Researcher: The target is the ribosomal-processing cysteine protease Prp from Ezakiella: MIVVTLFKNEKGFYGFRSQGHAGYDDYGKDIVCAAVSVLTHTVYRSAIVNCQLKKGDYTEKMIEDDDESLMEFISKVQSDDLDLIMRTLLEGVKSLVESYGQFVRLEMEE

The starting binder is an antibody Fv: VH: EVQLVESGGGLVQPGGSLRLSCEASEIPFFLYYMNWVRQAPGKGLEWVSIITMRGYTNYADSVKGRFTISRDNSKNTMYLQMNSLRAEDTAVYYCARRRRGRPFDFWGQGTLVTVSS VL: QSVLTQPPSVSAAPGQKVTISCSGSSSNVDLRRLSWYQQLPGTAPKLLIYDSSKRASGIPDRFSGSKSGTSATLGITGLQTGDEADYYCGTYDSSLKAWVFGGGTKLTVL

A model of the two together, with the target as the first chain:
């Protein structure tokens, strides 16, 4: 199970966490893992580049091995551009949940 | 037909550098964890390094700090930059692919690296 | 030395049966995901068995795998001279966060 969590407050969305793997041995589950990986990496890069974030403006964790999969990005700086980028991730994950809900779950955290 | 083709091997002096390449064809390259596995003459297989889909890297302790793995998904190519080479790095270097929790289902033919004075 | 221990050599006559063992030296080695590889002289390794007991595509049913306790076993029946090769077990080690191979077993068919 992959769990994607969006972080939000009254100013909007400001980060995300992706944890887990869709499955171990099934070919179709690899597609879900790949889709989440591309979405989260794209949004991570877009947030840094397009919101012009500097090293002190955000925190990150990234683990990817056979036992663990974790990607976490939290911005200390909020903007309408960052909110829009995070909402892009939200819509992408919603689409995956609609088709692959047994392998991926969407959560919100305030 | 899946193909993994290694190149860049050769003879080099101790302390020298080489850059290995592995070009993949007929695969969705970005889905795979790409690996280097080496085999010294007359010895067994030794895992060397991995680069994952998201670019997370790991190395065997014997090469950590000296070797750097990288990938260019636009060229379906993985690289191994080998610096500060030692005699014990002499081996055939294989490119091998796997997915998370899965075995090495395809291997290249290997490229020979010889580190000798 | 190696986290996975194999006998250095085994031998049997054509038509006979042989087994090759692979013993884990710690509980961090997941034998459920253990795989076996055949290396013919002068060639690259080839996947034979994955998930300890499942044959890779195109592998004849005279190759089999099993596990018990801390040990895995490759079985080869109906030995042919073309089976003369080195055989390696391998799996992910959670403690090392890295792949490990056994030392290899040379099979001689005489």
């Amino acid at each position: 199970m992959i769990v994607v969590t969006l972080f939000k407050n009254e100013k909007g969305f400001y980060g995300f966490r992706s944890q887990g793997h869709a499955g171990y041995d099934d070919y179709g589950k690899d597609i879900v893992c790949a889709a989440v990986s591309v979405l989260t990496h794209t949004v991570y890069r877009s947030a840094i580049v397009n919101c012009q974030l500097k090293k002190g403006d955000y925190t990150e964790k990234m683990i990817e091995d056979d036992d663990e999969s974790l990607m976490e990005f939290i911005s200390k700086v909020q903007s309408d551009d960052l909110d829009l980028i995070m909402r892009t991730l939200l819509e992408g994950v919603k689409s995956l949940v609609e088709s692959y809900g047994q392998f991926v779950r969407l959560e919100m955290e305030e | 037909e899946v193909q993994l083709v290694e190149s860049g091997g050769g003879l080099v002096q101790p302390g020298g550098s080489l850059r290995l390449s592995c070009e993949a064809s007929e695969i969705p390259f970005f889905l795979y964890y790409m690996n280097w596995v080496r085999q010294a003459p007359g010895k067994g297989l030794e895992w060397v390094s991995i680069i994952t889909m998201r670019g997370y890297t790991n190395y065997a302790d014997s090469v950590k700090g000296r070797f750097t793995i990288s990938r260019d998904n636009s060229k379906n190519t993985m690289y191994l930059q080998m610096n500060s080479l030692r005699a014990e790095d002499t081996a055939v270097y294989y490119c091998a692919r796997r997915r998370r929790g899965r075995p090495f289902d395809f291997w290249g033919q290997g490229t020979l690296v010889t580190v000798s004075s | 030395q190696s986290v996975l221990t194999q006998p250095p050599s085994v031998s049997a006559a054509p038509g006979q049966k042989v087994t090759i063992s692979c013993s884990g030296s710690s509980s961090n080695v997941d034998l459920r995901r253990l795989s076996w590889y055949q290396q013919l002289p002068g060639t690259a390794p080839k996947l034979l068995i994955y998930d300890s007991s499942k044959r890779a595509s195109g592998i004849p049913d005279r190759f089999s795998g099993s596990k018990s306790g801390t040990s895995a076993t490759l079985g080869i029946t109906g030995l042919q001279t073309g089976d003369e090769a080195d055989y390696y077990c391998g799996t992910y080690d959670s403690s090392l966060k890295a792949w490990v191979f056994g030392g290899g077993t040379k099979l001689t068919v005489l």

Where does it sit?

Modeller: Against helical residues including S37, V38 and H41, a strand carrying M62 to E64, the acidic loop D65 to E68, and a loop bearing H21 and Y24. Binder residues are marked HC or LC for heavy or light chain, numbered sequentially along each; unmarked residues are the target's. All structures and binding effects here are computed, not measured. Each trial is compared with the reference, the best design so far.

Researcher: HC T52, in CDR-H2, touches and hydrogen-bonds to E64. What is the verdict on HC T52→N: tighter, looser or the same?

Modeller: Looser, in the prediction. No reliable pose emerges, so any reason is tentative, but asparagine may not reproduce the placement of threonine's hydroxyl.

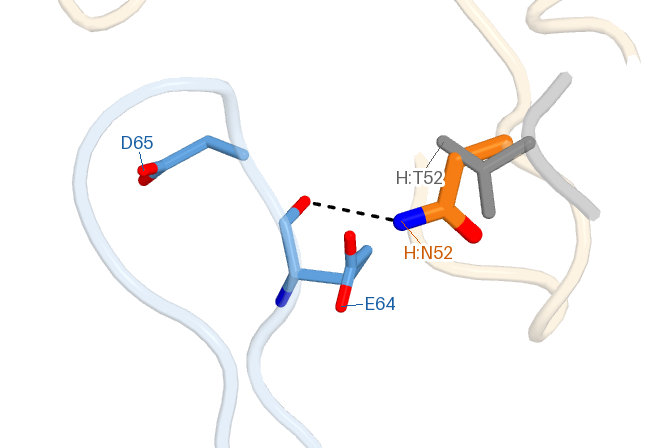
HC T52→N near E64 and D65, with the old side chain gray, the new one orange and target residues blue. These views use one predicted model apiece and draw its polar contacts as dashes; the discussion ignores those that don't recur across predictions.

Researcher: HC Y33 in CDR-H1 and HC Y56 in CDR-H2 rest on E64, LC Y92 in CDR-L3 rests on D66 and D67, and LC S52 makes no lasting contact. Is HC Y33→W/HC Y56→W/LC S52→A/LC Y92→W worth pursuing?

Modeller: Yes, it is predicted to bind better and becomes the reference. HC W33 spans E64 to D66, HC W56 spans I63 to D65, and LC W92 lies on D65 and D66 while hydrogen-bonding to D67. LC A52 stays clear. The larger rings probably cover this stretch more fully, though no single change can take the credit.

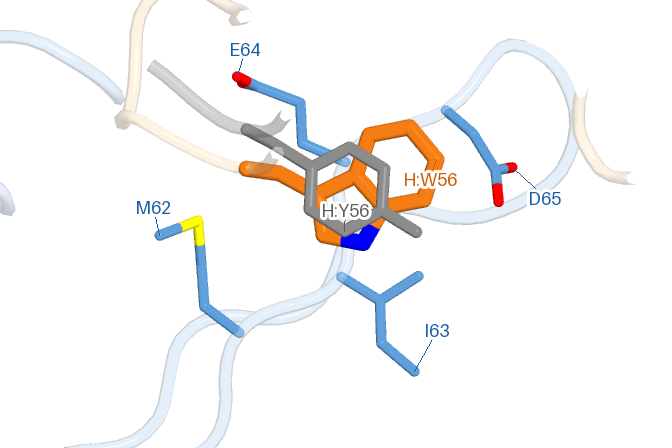
HC Y56→W beside M62, I63, E64 and D65.

Researcher: In CDR-H1, HC F30 leans on V38. HC P28, LC Y50 and LC A98 have no stable contacts. Does HC P28→F/HC F30→Y/LC Y50→F/LC A98→R leave affinity intact?

Modeller: Predicted affinity actually increases, making this the reference. HC Y30 keeps V38 and adds packing and a hydrogen bond with H41, while the other new residues stay off the target. Nearby, HC R54 gains H41 contact and a salt bridge to E64. The added hydroxyl is a plausible cause, but it is not isolated.

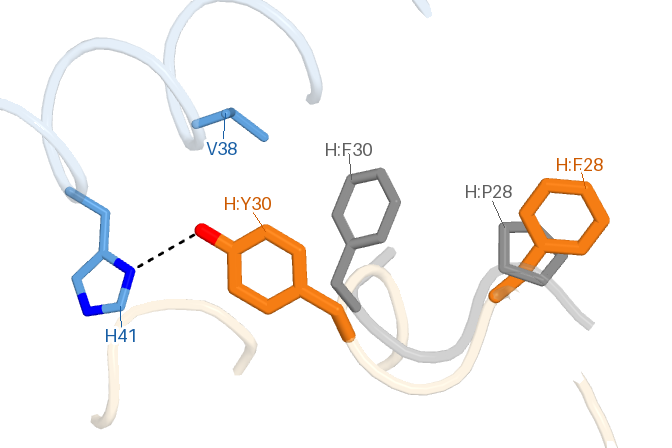
HC F30→Y/HC P28→F with V38 and H41.

Researcher: LC R33, in CDR-L1, lies against Y24 and hydrogen-bonds to its backbone. Is binding lower or higher after LC R33→H?

Modeller: Neither; the prediction is essentially the same, so the reference stays. Histidine only grazes Y24, suggesting that arginine's contacts there contribute little.

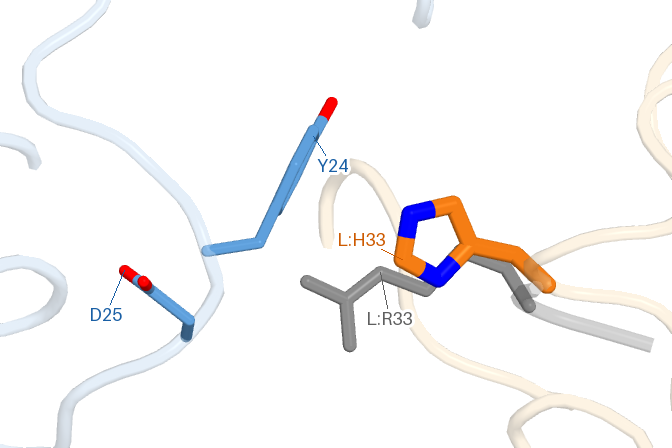
LC R33→H near Y24 and D25.

Researcher: In CDR-H3, HC R100 touches H21 and D66 and bonds to the D66 backbone, while HC G101 bonds to D66 through its own backbone. HC Y30 holds V38 and H41, and LC R33 holds Y24. Is binding preserved, improved or reduced with HC Y30→W/HC R100→K/HC G101→D/LC R33→S?

Modeller: Reduced, as modelled. HC W30 loses H41, HC K100 keeps H21 but shifts its bond to the D65 backbone, and LC S33 scarcely reaches Y24. HC D101 touches Y24 but brings negative charge close to D66. That repulsion and the lost hydrogen bonds could all contribute.

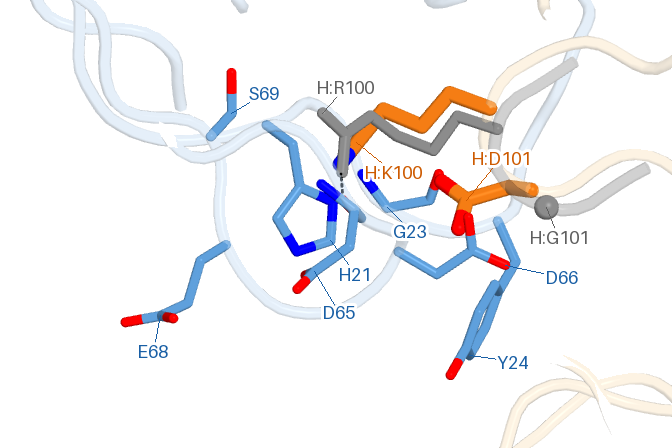
HC R100→K/HC G101→D amid H21, Y24, D65 and D66.

Researcher: HC W56 now covers M62 through D65. If I revert it alone, HC W56→Y, does binding go down?

Modeller: No, predicted binding holds steady, and the reference keeps tryptophan. Tyrosine gives up D65 but still covers M62 to E64, so either ring seems sufficient.

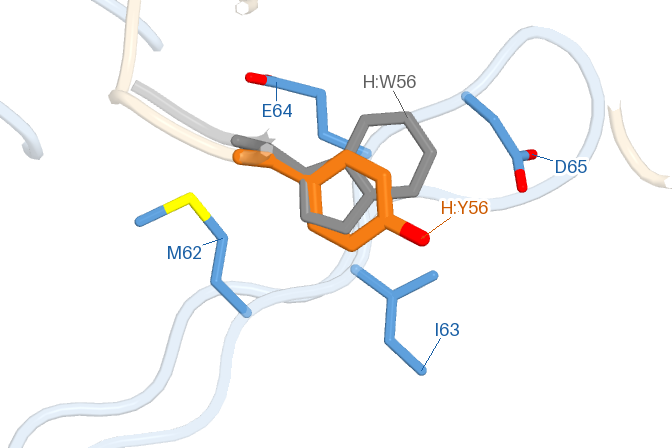
HC W56→Y alongside M62, I63, E64 and D65.

Researcher: LC K97, in CDR-L3, forms a salt bridge with D67. Your verdict on LC K97→S?

Modeller: Far looser in the prediction, with no dependable pose. Serine is short and neutral, so the likely loss is a positive charge that reaches the acidic loop.

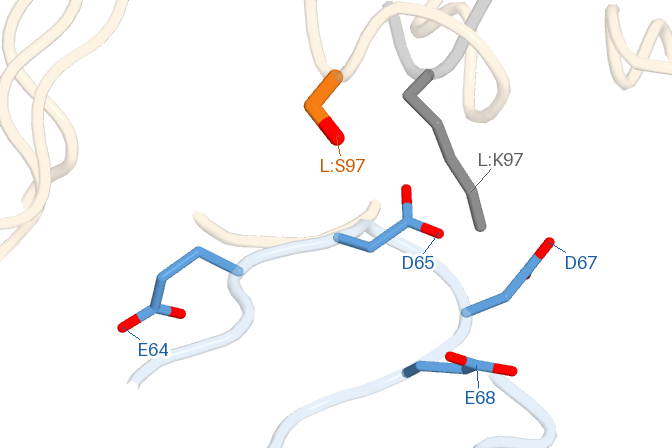
LC K97→S with E64, D65, D67 and E68.

Researcher: HC R102, in CDR-H3, pairs with D30. Is HC R102→T worth pursuing?

Modeller: Not for binding, which is computed to be about unchanged; the reference stands. Threonine loses the salt bridge and just brushes Y27 and G28. That charge pair appears dispensable.

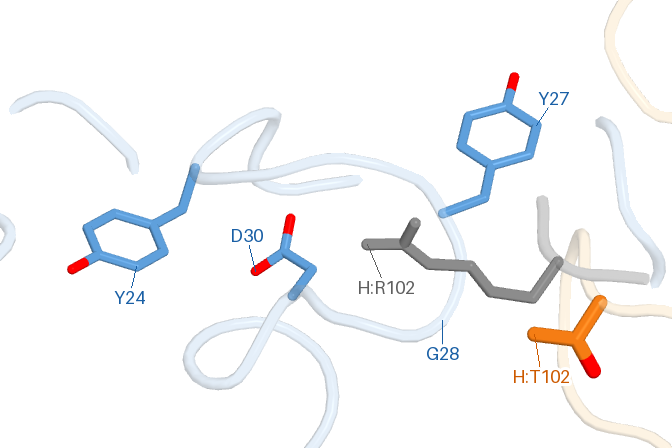
HC R102→T near Y24, Y27, G28 and D30.

Researcher: In CDR-H2, HC R54 contacts S37, H41, M62 and M71, hydrogen-bonds to T40 and S69, and pairs with E64. HC M53 rests on S37 and V38, HC W33 on E64 and D65, and HC W56 on M62 through D65. Does affinity survive HC W33→F/HC M53→R/HC R54→F/HC W56→Y?

Modeller: No, predicted affinity drops sharply. HC F54 still touches M62, E64 and M71, but loses the side-chain hydrogen bonds and salt bridge. HC R53 picks up E64 and bonds to S37, yet leaves V38. HC F33 retains only E64, which HC Y56 hardly reaches. Losing the HC R54 network is a likely cause, though not a separable one.

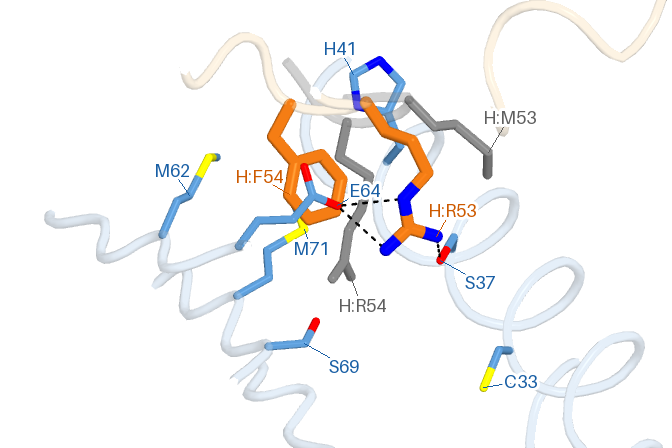
HC R54→F/HC M53→R among S37, H41, M62, E64, S69 and M71.

Researcher: HC R98, in CDR-H3, pairs with D66. In CDR-L3, LC S94 hydrogen-bonds to D67 and LC K97 pairs with it. HC Y30 holds V38 and H41. Is binding lower or higher after HC Y30→R/HC R98→W/LC S94→F/LC K97→W?

Modeller: Much lower, by prediction, and the pose is too uncertain to read contacts. Bulky aromatics replace polar partners of the acidic loop, which probably hurts, consistent with LC K97→S.

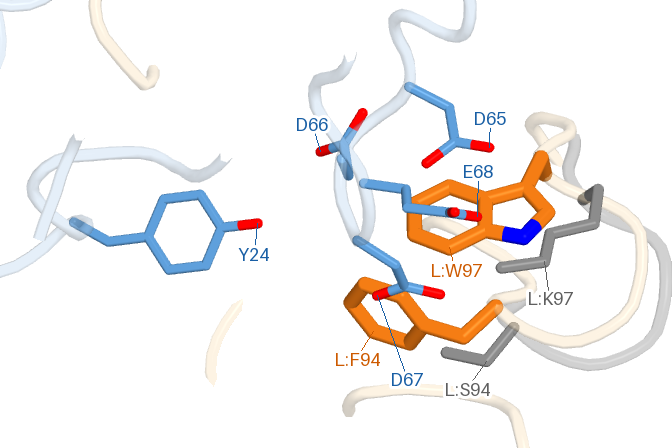
LC K97→W/LC S94→F laid onto the reference pose, with D65, D66, D67 and E68.

Researcher: HC W33 covers E64 and D65, HC R54 links helix and strand, HC G101 bonds to D66, and LC S94 to D67. Is binding preserved, improved or reduced with HC W33→V/HC R54→K/HC G101→E/LC S94→M?

Modeller: Greatly reduced in the model, without a trustworthy pose. Lysine keeps the charge but lacks arginine's branched hydrogen-bonding group, valine offers less surface, methionine has no hydroxyl, and glutamate may repel D66. Any of these could matter.

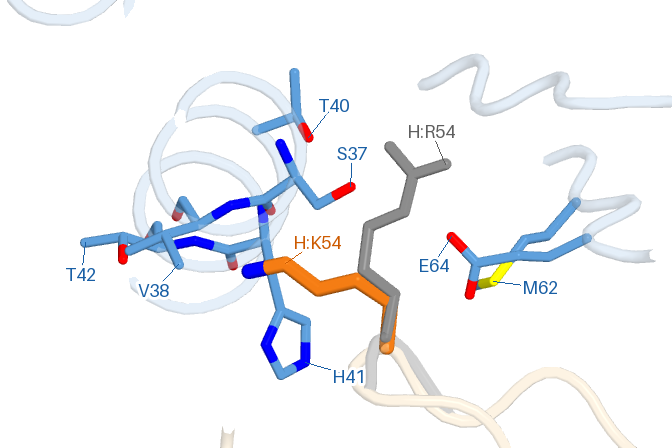
HC R54→K laid onto the reference pose, with S37, T40, H41, M62 and E64.

Researcher: HC W33, HC R54 and HC W56 all meet at E64, and LC W92 covers D65 to D67. If I introduce HC W33→E/HC R54→S/HC W56→I/LC W92→R, does binding go down?

Modeller: Yes, predicted binding falls steeply, and no pose is credible. Stripping the rings and HC R54 while adding an acid near E64 probably dismantles the centre of the interface.

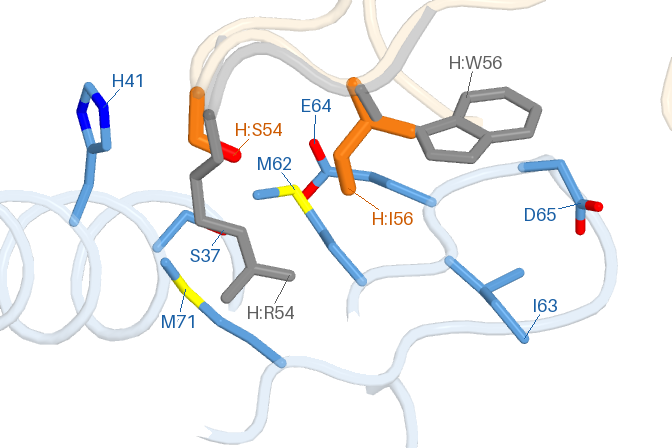
HC R54→S/HC W56→I laid onto the reference pose, with S37, H41, M62, E64 and M71.

Researcher: HC G55, in CDR-H2, only skims M62. Tighter, looser or the same with HC G55→Y?

Modeller: Looser, as computed. Tyrosine reaches H41, but the hydrogen bonds from HC Y30 to H41 and from HC R54 to T40 disappear, and HC M53 trades V38 for A34. The ring seems to unsettle its neighbours.

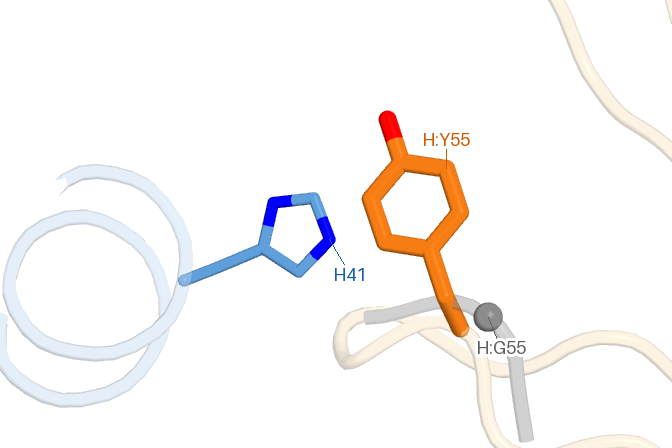
HC G55→Y next to H41.

Researcher: Back to HC W56, lying along M62 to D65. Is HC W56→R worth pursuing?

Modeller: No, it is predicted to bind worse. Arginine touches only M62 and E64, forming no salt bridge despite the nearby acids. HC Y30 also loses its H41 bond. Since tyrosine is tolerated, this position seems to need a broad ring more than a charge.

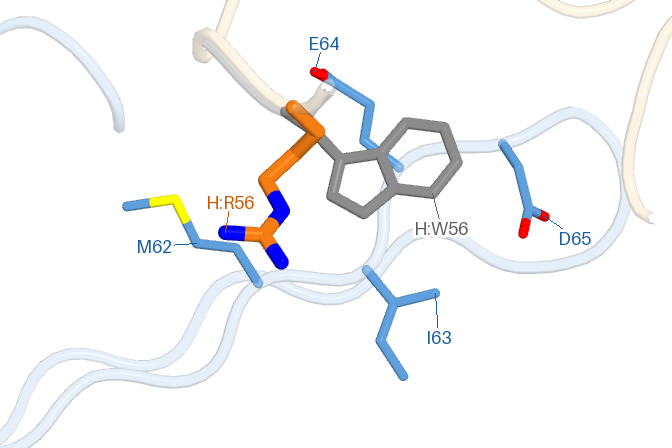
HC W56→R against M62, I63, E64 and D65.

Researcher: HC R99, in CDR-H3, makes a salt bridge with D30. Does HC R99→M leave affinity intact?

Modeller: Affinity is in fact predicted to rise, and this becomes the reference. Methionine has no persistent target contact, while HC M53 gains packing on H41. The contacts don't clearly explain the gain, but pairing with D30 again looks unnecessary.

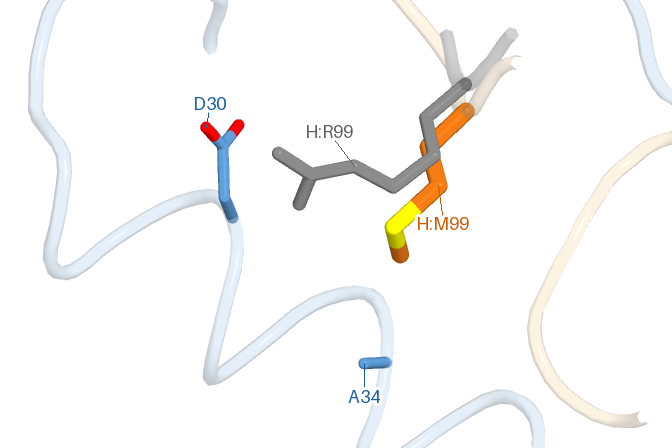
HC R99→M with D30 and A34.

Researcher: HC L31, in CDR-H1, is only lightly in touch with V38. Lower or higher binding after HC L31→R?

Modeller: Far lower, in the prediction. Arginine finds no steady partner, HC Y30 loses its H41 bond, and HC M53 slips off S37 and V38. Leucine may support the hydrophobic packing against the helix despite little direct contact.

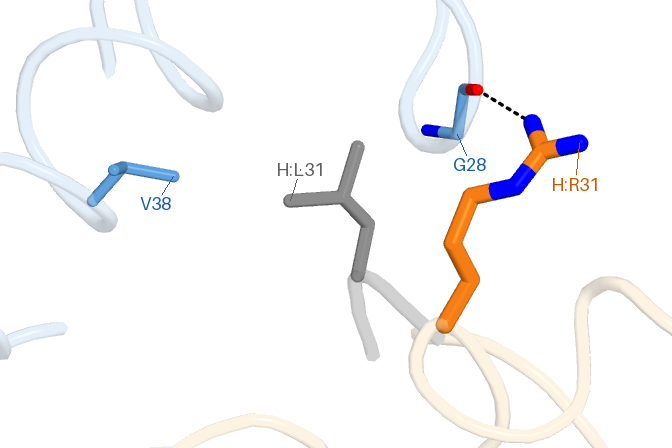
HC L31→R near G28 and V38.

Researcher: In this reference, HC W56 covers M62 to D65, HC R102 grazes D30, LC R33 touches Y24 and pairs with D25, and LC S94 bonds to D67. Is binding preserved, improved or reduced with HC W56→Y/HC R102→K/LC R33→A/LC S94→D?

Modeller: Reduced, as modelled. HC Y56 drops D65, HC K102 pairs with D30, and LC A33 loses contact. LC D94 puts like charge beside D67, and LC W92 lets go of that residue. Single changes at the other positions were tolerated, so I suspect the aspartate, without proof.

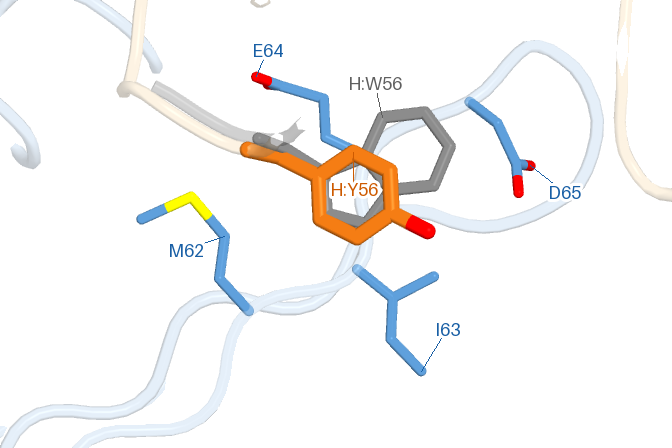
HC W56→Y with M62, I63, E64 and D65.

Researcher: Which design comes out best overall?

Modeller: The one carrying HC P28→F/HC F30→Y/HC Y33→W/HC Y56→W/HC R99→M and LC Y50→F/LC S52→A/LC Y92→W/LC A98→R. It is predicted to bind far better than the start, with a confidently modelled interface.

Its sequence is: VH: EVQLVESGGGLVQPGGSLRLSCEASEIFFYLYWMNWVRQAPGKGLEWVSIITMRGWTNYADSVKGRFTISRDNSKNTMYLQMNSLRAEDTAVYYCARRMRGRPFDFWGQGTLVTVSS VL: QSVLTQPPSVSAAPGQKVTISCSGSSSNVDLRRLSWYQQLPGTAPKLLIFDASKRASGIPDRFSGSKSGTSATLGITGLQTGDEADYYCGTWDSSLKRWVFGGGTKLTVL

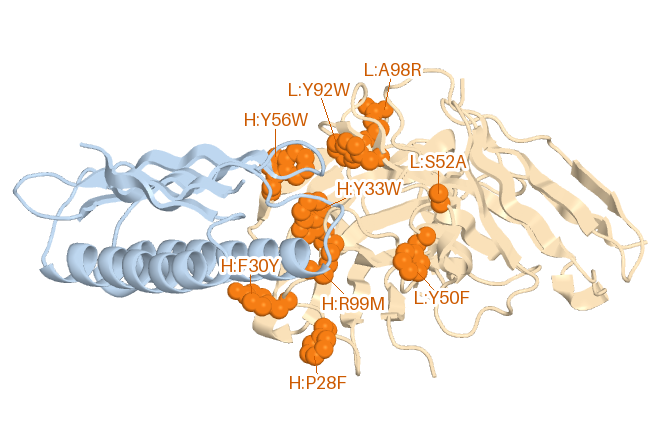
The whole final complex, target pale blue and binder pale orange, with side chains that differ from the start as orange spheres.

Researcher: So what does this target want from a binder?

Modeller: The predictions favor a core around E64: threonine at HC 52, arginine at HC 54 linking helix and strand, and a large aromatic at HC 56. Against V38 and H41, they favor HC Y30 and HC M53, supported by leucine at HC 31 and glycine at HC 55. The acidic loop suits positive charges, most clearly LC K97 and probably HC R98 and HC R100, along with tryptophans at HC 33 and LC 92 and hydrogen bonds from LC S94 and the HC G101 backbone. Apart from LC K97, that loop evidence comes from combined changes, as does the case for HC Y30, HC M53 and HC R54.

Avoid acids near D66 and D67, bulk at HC 55, and arginine at HC 31 or HC 56. Positive charge is not favored everywhere on this acidic surface: HC 102 and LC 33 tolerate its removal, and methionine is predicted to do better than arginine at HC 99.